# Designing a nanobody against FCGBP

The target is human IgGFc-binding protein (FCGBP).

Target sequence: AECQAWGDPHYVTLDGHRFNFQGTCEYLLSAPCHGPPLGAENFTVTVANEHRGSQAVSYTRSVTLQIYNHSLTLSARWPRKLQVDGVFVTLPFQLDSLLHAHLSGADVVVTTTSGLSLAFDGDSFVRLRVPAAYAGSLCGLCGNYNQDPADDLKAVGGKPAGWQVGGAQGCGECVSKPCPSPCT

Starting nanobody, numbered sequentially: EVQLLESGGGEVQPGGSLRLSCAASGFTFDWYAINWYRQAPGKQREWVSTITSGGDTYYAESVKGRFTISRDNAKNTLYLQMSSLRAEDTAVYYCARNYYDESGFDYWGQGTLVTVKP

In silico complex, binder last:
């Protein structure tokens, strides 16, 4: 299944739940909450969002995949480039037999032997594909991967801001006004 | 190639009306909030209005109730209907997809001049 974030931003979860969310902090996009299923690799995907002029909306500035004890970051600040552990690498990039990264048009695409695929267009469009082996084990903005879109934000009471993992408490958009609700 | 092209400016008397247009190409228009900014001579660029991809609208306090932002996604066009114009509305108006404090507009047009006679 595939989770997406695009534009200002719109989200669709691994279970097909759609919502909009205008936070400007760091958020958990997807991770195995209680550890990965037996035999599956652990991972964490986070996004950092930002305003781009208007205070009314945000956009995905960067996305970071942590896997195999490495950190891979894609960013709108440097389109078509990849940092691994904070250092720019040449694309196409191969990390042993574990993962491969390459350009596809505007996208930088990271594919792992565990079956994950992460793409970012250097602007706002994130795509995360997760293998079926992780079904039922995930949390974050991409939902719990249980084929029921109705419960994807239940763990945070329907409030996507509950998936904040970085940035100042009550990041700018949430400090003076209620955060947008996906159920409005 | 991202392009934004403003039009519809001109001279108008106080209390008058103008409609600005912004034709966009080179990106997926429906995905993005689009903005109007303005810059009066000798002044810093000022945010005027935003319309989100979902159609929600936001306005600077100085223009609320007088300006209306809209979009036509089928035509990739952004509009600003300005009414009850005042001398302080005189400025070059820009449409923009992104604005960054450190580098200015990511993509922007030449602007269109609105002059409100004193």
């Amino acid at each position: 299944a595939e989770c997406q974030a695009w534009g200002d931003p719109h989200y669709v979860t691994l279970d097909g739940h759609r919502f909009n969310f205008q936070g400007t902090c760091e958020y958990l996009l997807s991770a195995p909450c209680h550890g990965p299923p037996l035999g599956a690799e652990n991972f964490t995907v986070t996004v950092a969002n930002e305003h781009r002029g208007s205070q009314a909306v945000s956009y995905t500035r960067s996305v970071t995949l942590q896997i195999y004890n490495h950190s891979l970051t894609l960013s709108a600040r440097w389109p078509r480039k990849l940092q691994v552990d904070g250092v720019f690498v040449t694309l196409p990039f191969q990390l042993d037999s574990l993962l491969h990264a390459h350009l596809s048009g505007a996208d930088v695409v990271v594919t792992t032997t565990s079956g994950l695929s992460l793409a970012f267009d250097g602007d706002s469009f994130v795509r995360l594909r997760v293998p079926a082996a992780y079904a039922g084990s995930l949390c974050g903005l991409c939902g719990n991967y249980n084929q029921d879109p109705a419960d994807d934000l239940k763990a945070v009471g329907g409030k996507p801001a509950g998936w904040q993992v970085g940035g100042a408490q009550g990041c700018g958009e949430c400090v003076s006004k209620p955060c947008p609700s996906p159920c409005t | 190639e991202v392009q934004l092209l403003e039009s519809g400016g001109g001279e108008v008397q106080p209390g008058g009306s103008l409609r600005l247009s912004c034709a966009a190409s080179g990106f997926t228009f429906d995905w993005y909030a689009i903005n109007w900014y303005r810059q009066a001579p000798g002044k810093q660029r000022e945010w005027v209005s935003t319309i989100t991809s979902g159609g929600d609208t936001y306005y600077a306090e100085s223009v609320k109730g007088r300006f209306t932002i809209s979009r036509d996604n089928a035509k990739n066009t952004l509009y600003l209907q300005m009414s009850s114009l005042r001398a302080e509305d005189t400025a070059v108006y820009y449409c923009a997809r992104n604005y960054y404090d450190e580098s200015g507009f990511d993509y922007w047009g030449q602007g269109t001049l609105v002059t409100v006679k004193p």

Every structure and binding outcome here is predicted, not measured.

## The CDR1 aromatics and CDR3

Binder Y32 rests on target Y59 and D123 and hydrogen-bonds to D123 and S124, while binder Y99 pairs backbones with target R52 and G53. If the starting design acquires Y32S+Y99G, which way does binding move?

Sharply downward, the prediction says, and no reliable pose emerges. Serine probably cannot match tyrosine's reach, and glycine may loosen CDR3, though either mutation could be responsible.

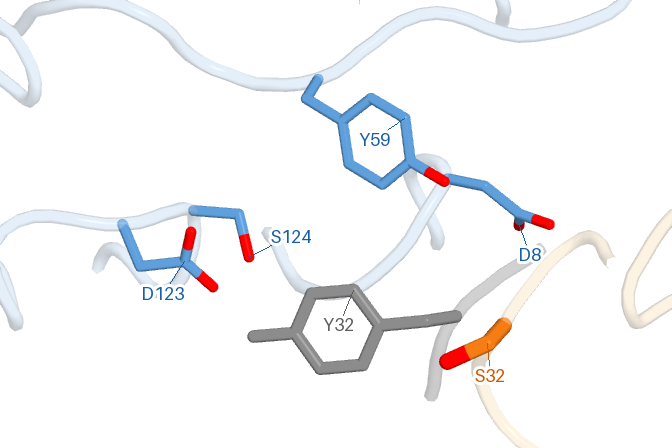
Y32S, with the old side chain gray, the new one orange, and target D8, Y59, D123 and S124 blue. Here and below, any dashes link polar atoms that lie close in one sampled model; the text goes by what most predictions agree on, which may be fewer bonds.

Binder W31 lies against target W6 and F125 and pairs backbones with D8; binder N98 touches target R52. Would W31N+N98E bind less well than the starting design?

Yes, far less well in the model, with no dependable pose. Losing tryptophan's broad aromatic face is a plausible cause, but N98E may contribute.

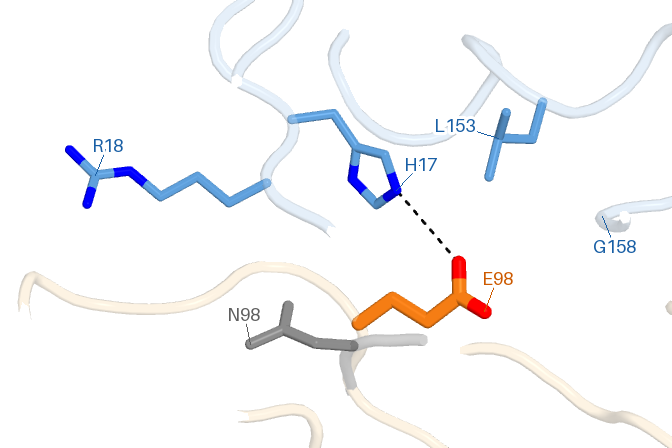
N98E, with the old binder overlaid on the new pose, near target H17, R18, L153 and G158.

Binder N98 leans on target R52, and binder D101 has no stable contact. Is it true that N98D+D101E binds more poorly?

No, predicted binding improves slightly, making this candidate the parent sequence for further mutations. D98 keeps target R52 and adds packing and a hydrogen bond with Y59, although binder Y100 loses its hydrogen bond to R52. An acid may suit that arginine's neighborhood, but neither mutation is tested alone.

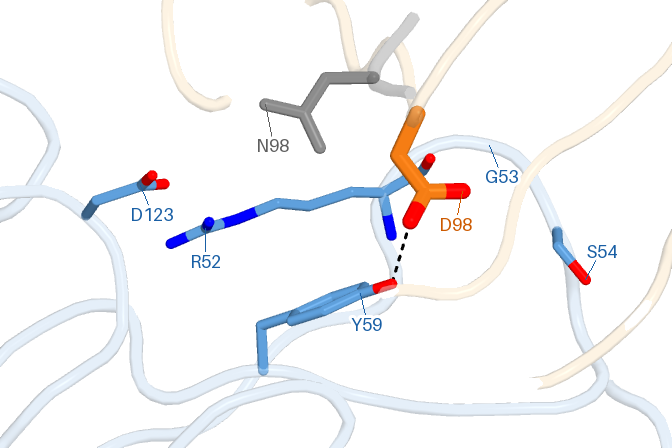
N98D among target R52, G53, S54, Y59 and D123.

## CDR2 and the CDR3 loop

Binder Y58 covers target A56, while binder E101 has no lasting partner. Is Y58N+E101D an upgrade over the parent sequence?

No, it is probably a predicted downgrade. N58 only grazes target A56, suggesting that a ring covers this small nonpolar residue better. Binder Y100 also shifts from target R52 to R61 and R77.

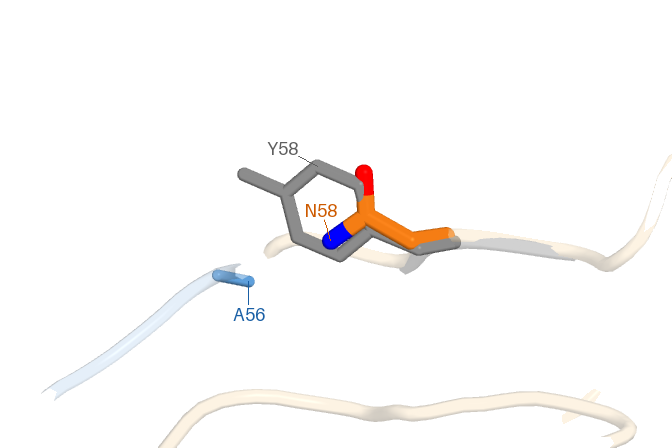
Y58N beside target A56.

Binder G54 and F105 lack stable contacts, Y99 pairs backbones with target R52 and G53, and binder S103 brushes target R77. Where would G54E+Y99F+S103E+F105Y take binding?

Upward, by prediction, and all four mutations carry forward. E54 hydrogen-bonds to target H10 and N20, and E103 forms a salt bridge with target R77. F99 keeps the backbone bond to R52, while Y105 finds no steady partner. The added polar contacts may explain the gain, though the credit cannot be divided.

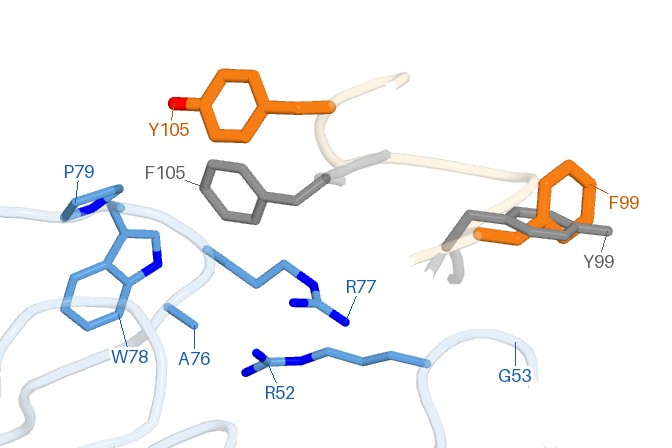
Y99F+F105Y with target R52, G53, A76, R77, W78 and P79.

Binder F99 holds target R52 through its backbone, and binder E102 makes no regular contact. Would F99L+E102Y bind less well than the parent sequence?

Yes, the computed drop is large. The candidate has no trustworthy pose, so contacts cannot explain why.

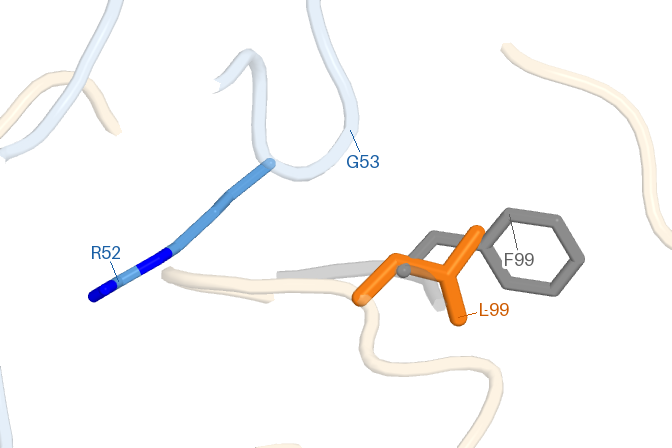
F99L beside target R52 and G53.

Binder D30 has no steady partner, E54 bonds to target H10 and N20, and binder E103 pairs with target R77. Is it true that D30S+E54Y+E103S weakens binding?

No, modelled binding is comparable, and the parent sequence stays. Y54 lies against target H10 and N20 and hydrogen-bonds to Q22, while neither serine holds a contact. The new packing may offset the lost salt bridge.

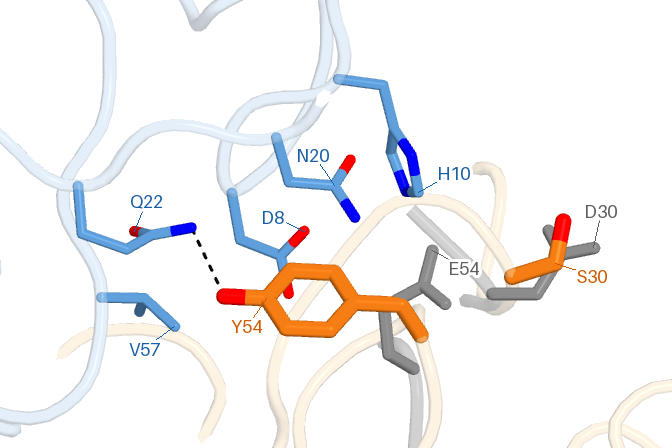
E54Y+D30S with target D8, H10, N20, Q22 and V57.

Binder F99 pairs backbones with target R52, binder Y100 now rests on target R77, and binder E102 is unengaged. Is F99L+Y100R+E102Y an upgrade?

Yes, a slight predicted one, and it becomes the parent sequence. L99 pairs backbones with target R52 and G53, Y102 covers target R77, and R100 forms a salt bridge with target D123 despite lying against positive R52. Because F99L+E102Y fares so badly alone, Y100R makes the difference in this combination, perhaps by anchoring the loop.

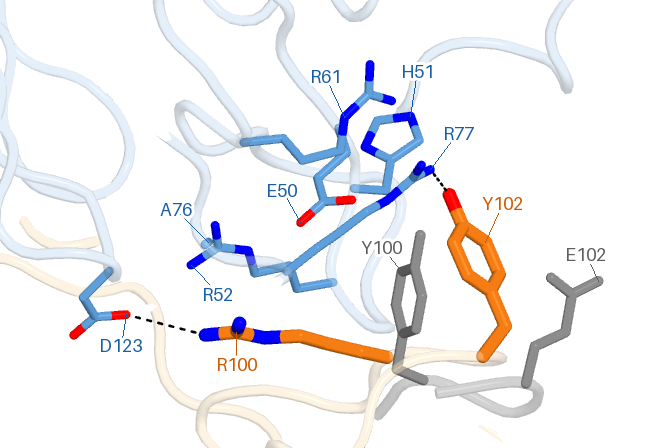
Y100R+E102Y among target E50, H51, R52, R61, A76, R77 and D123.

## Around the target's R52 to Y59 stretch

Binder Y32 touches target G7 and Y59 and bonds to D123 and S124. Binder N35 skims target S54, and binder Y105 now meets target P79. If the parent sequence acquires Y32H+N35L+Y105L, which way does binding go?

Downward, the model indicates. H32 retains only target Y59, L35 presses on target G53 and S54, and L105 loses contact. Binder T50 also loses its bond to S54. As with Y32S, the missing tyrosine hydroxyl is a suspect, though never isolated.

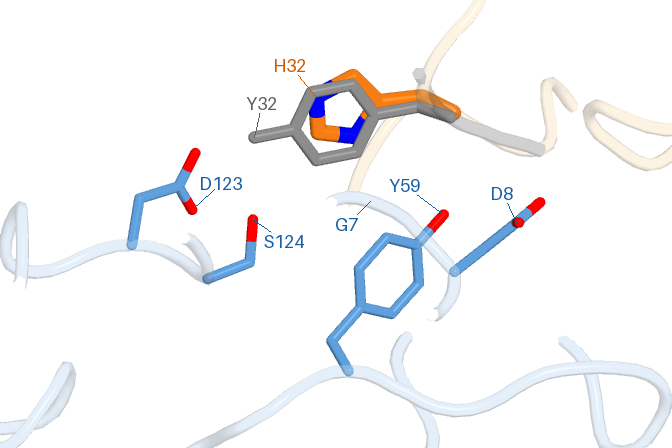
Y32H among target G7, D8, Y59, D123 and S124.

Binder N35 just reaches target S54, while binder D56 and D106 lack steady contacts. Would N35Q+D56K+D106K bind less well?

Yes, slightly less well by prediction. Q35 gains a hydrogen bond to the backbone of target S54, but binder T50 and Y37 lose theirs to target S54 and G53. Like leucine, glutamine may crowd this loop.

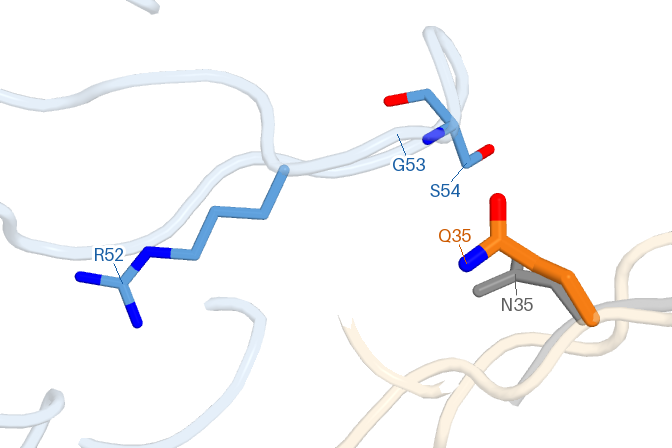
N35Q beside target R52, G53 and S54.

Binder T52 sits against target V57, with binder D56 and D106 unengaged. Is it true that T52I+D56K+D106K binds more poorly?

No, expected binding is similar, and the mutations are not kept. I52 still meets target V57, and the lysines find no partner. Extra hydrophobic bulk brings no evident benefit in this combination.

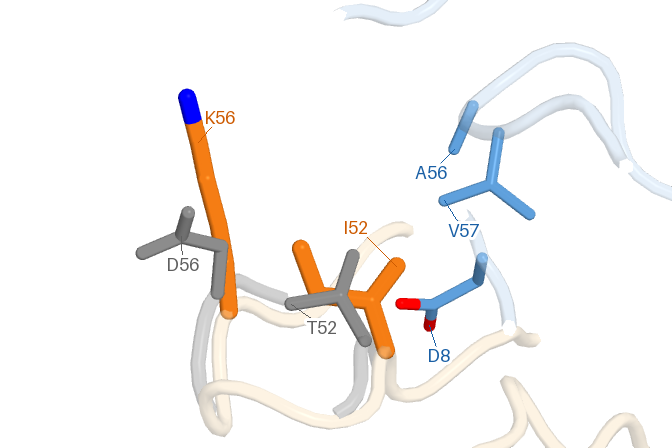
T52I+D56K with target D8, A56 and V57.

## The edges of the interface

Binder D56 in CDR2 and E101 and D106 in CDR3 all lack persistent contacts. Where would D56K+E101P+D106K move binding?

Probably nowhere: the prediction stays flat, and the parent sequence stands. None of the new residues engages the target, and the considerable shift toward positive charge brings no apparent gain.

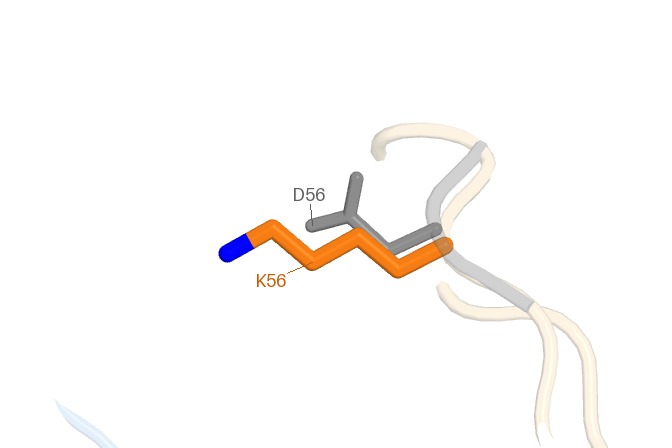
D56K, with no target residue near enough to draw.

Binder T28 in CDR1, like D56 and D106, has no regular hold on the target. Would T28R+D56K+D106K bind less well?

No, it is predicted to bind better, and it becomes the parent sequence. None of the three gains a stable contact, and binder L99 merely trades its backbone bond with target G53 for packing. The lysines bring no gain in earlier combinations, which points toward R28, but the contacts leave the improvement unexplained.

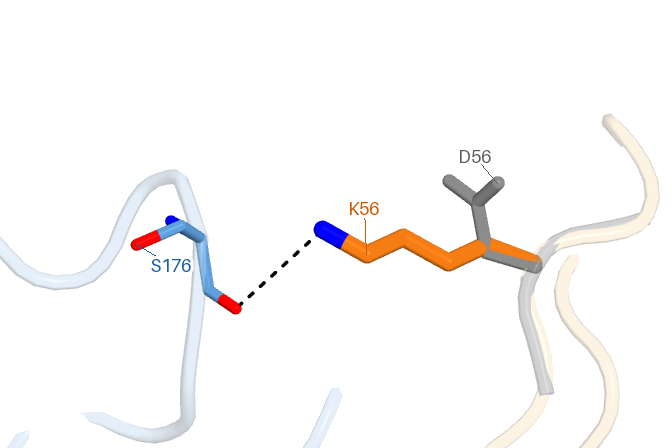
D56K near target S176.

Binder E101 still has no steady partner. Is it true that E101K weakens binding?

Probably so, according to the model. K101 is equally unengaged, yet binder Y37, T50 and L99 lose contacts with target S54, A56 and G53, while others appear around target K177 to P180. The charge reversal may alter how the nanobody sits.

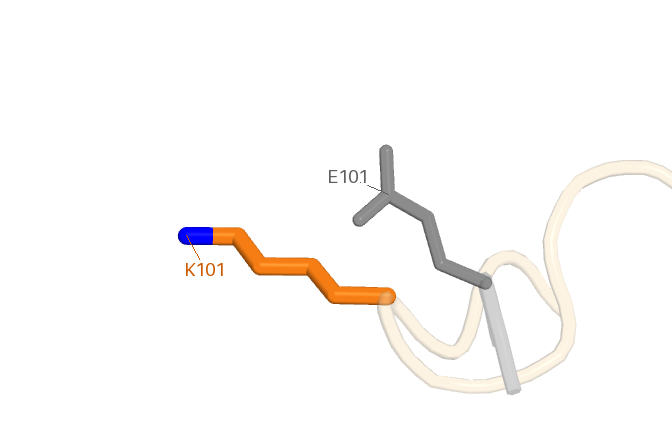
E101K, with no target residue within drawing range.

Binder E103 now only brushes target A76, and binder Y105 has no lasting contact. Is E103Y+Y105E an upgrade?

No, it is a predicted sideways move and is not retained. Y103 hydrogen-bonds to target R52 and D123, and binder D98 gains a salt bridge with R52, while E105 stays unengaged. Contacts lost by binder Y37 and T50 may cancel these gains.

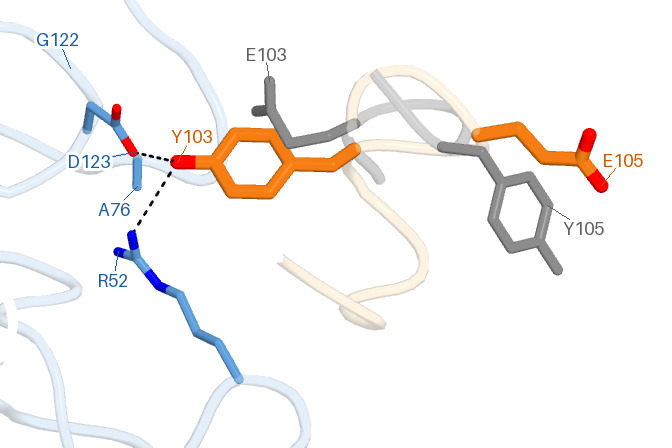
E103Y+Y105E with target R52, A76, G122 and D123.

Binder R28 makes no consistent target contact. If the parent sequence acquires R28K, which way does binding move?

Probably downward, as computed. K28 also lacks a partner, and binder Y37, T50 and L99 lose contacts with the target loop. Positive charge alone seems insufficient here, although no direct contact explains the preference for arginine.

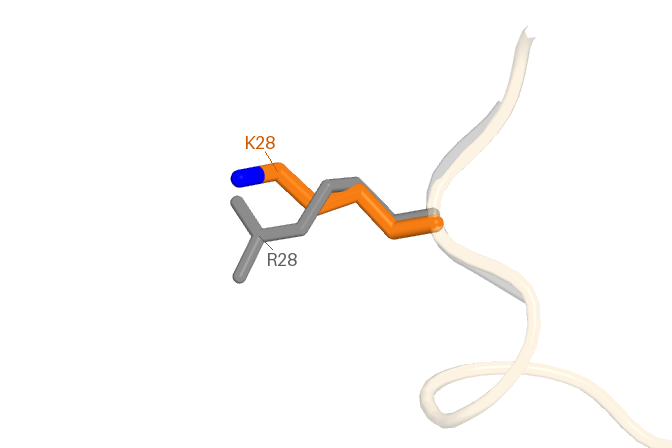
R28K, with no target residue close enough to show.

Binder E103 lightly touches target A76, and neighboring binder G104 has no stable contact. Would E103Y+G104D bind less well?

Yes, predicted binding is probably weaker. Y103 bonds to target E50 and nestles against R61, A76 and R77, but D104 finds no partner, and binder Y37 and T50 again lose contacts. Since E103Y is tolerated alongside Y105E, replacing the flexible glycine may be the problem.

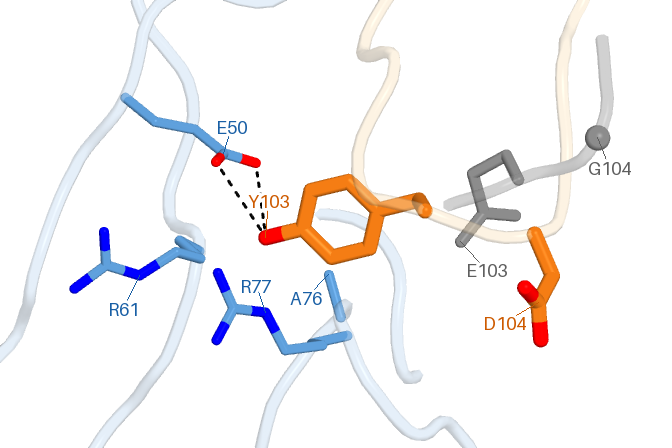
E103Y+G104D, with the old binder overlaid on the new pose, near target E50, R61, A76 and R77.

Binder E101 has no steady contact but lies between R100 and Y102, which both do. Is it true that E101P binds more poorly?

Yes, modelled binding falls. P101 adds no contact, and binder Y32, Y37 and T50 lose contacts with target G7, S54 and A56. Proline may constrain the loop, though the flat result for D56K+E101P+D106K suggests that its cost can be masked or depends on context.

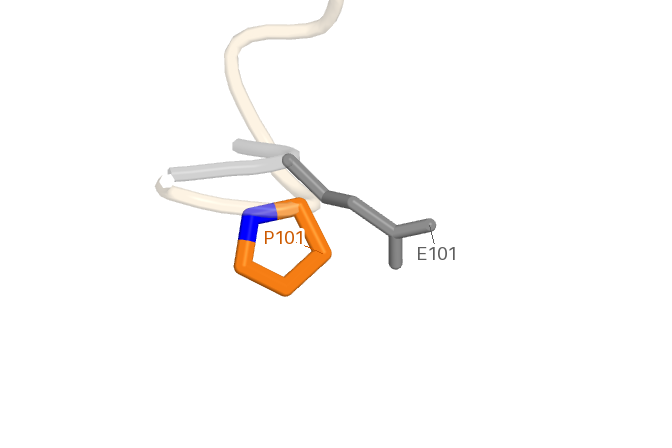
E101P, with no target residue near enough to appear.

## What the target wants from a binder

The best design is the candidate that adds T28R+D56K+D106K. It is predicted to bind far better than the start, with moderate confidence in its interface. Altogether it carries T28R+G54E+D56K+N98D+Y99L+Y100R+D101E+E102Y+S103E+F105Y+D106K.

Final sequence: EVQLLESGGGEVQPGGSLRLSCAASGFRFDWYAINWYRQAPGKQREWVSTITSEGKTYYAESVKGRFTISRDNAKNTLYLQMSSLRAEDTAVYYCARDLREYEGYKYWGQGTLVTVKP

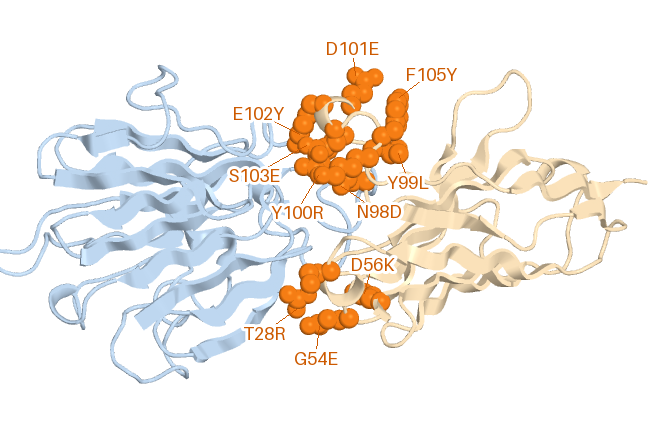
The final complex, with the target pale blue, the binder pale orange, and side chains that differ from the start as orange spheres.

The predictions favor aromatic anchors in CDR1: binder W31 against target W6 and F125, and binder Y32 bonding to target D123 and S124. In CDR2, small hydroxyl side chains at binder 50 and 53 supply hydrogen bonds, glutamate or tyrosine at 54 reaches target H10 and N20, and a ring at 58 covers target A56.

In CDR3, they favor binder D98 beside target R52, backbone pairing at 99, and an arginine at 100 that reaches target D123, accompanied by a tyrosine at 102 over target R77. Binder R28 and E101 also appear worth keeping despite lacking steady contacts.

The predictions discourage F99L+E102Y without Y100R, and lysine or proline at binder 101 in the final design. More tentatively, since these mutations come in groups, they argue against shrinking binder W31, Y32 or Y58, enlarging N35, putting glycine at 99 or aspartate at 104.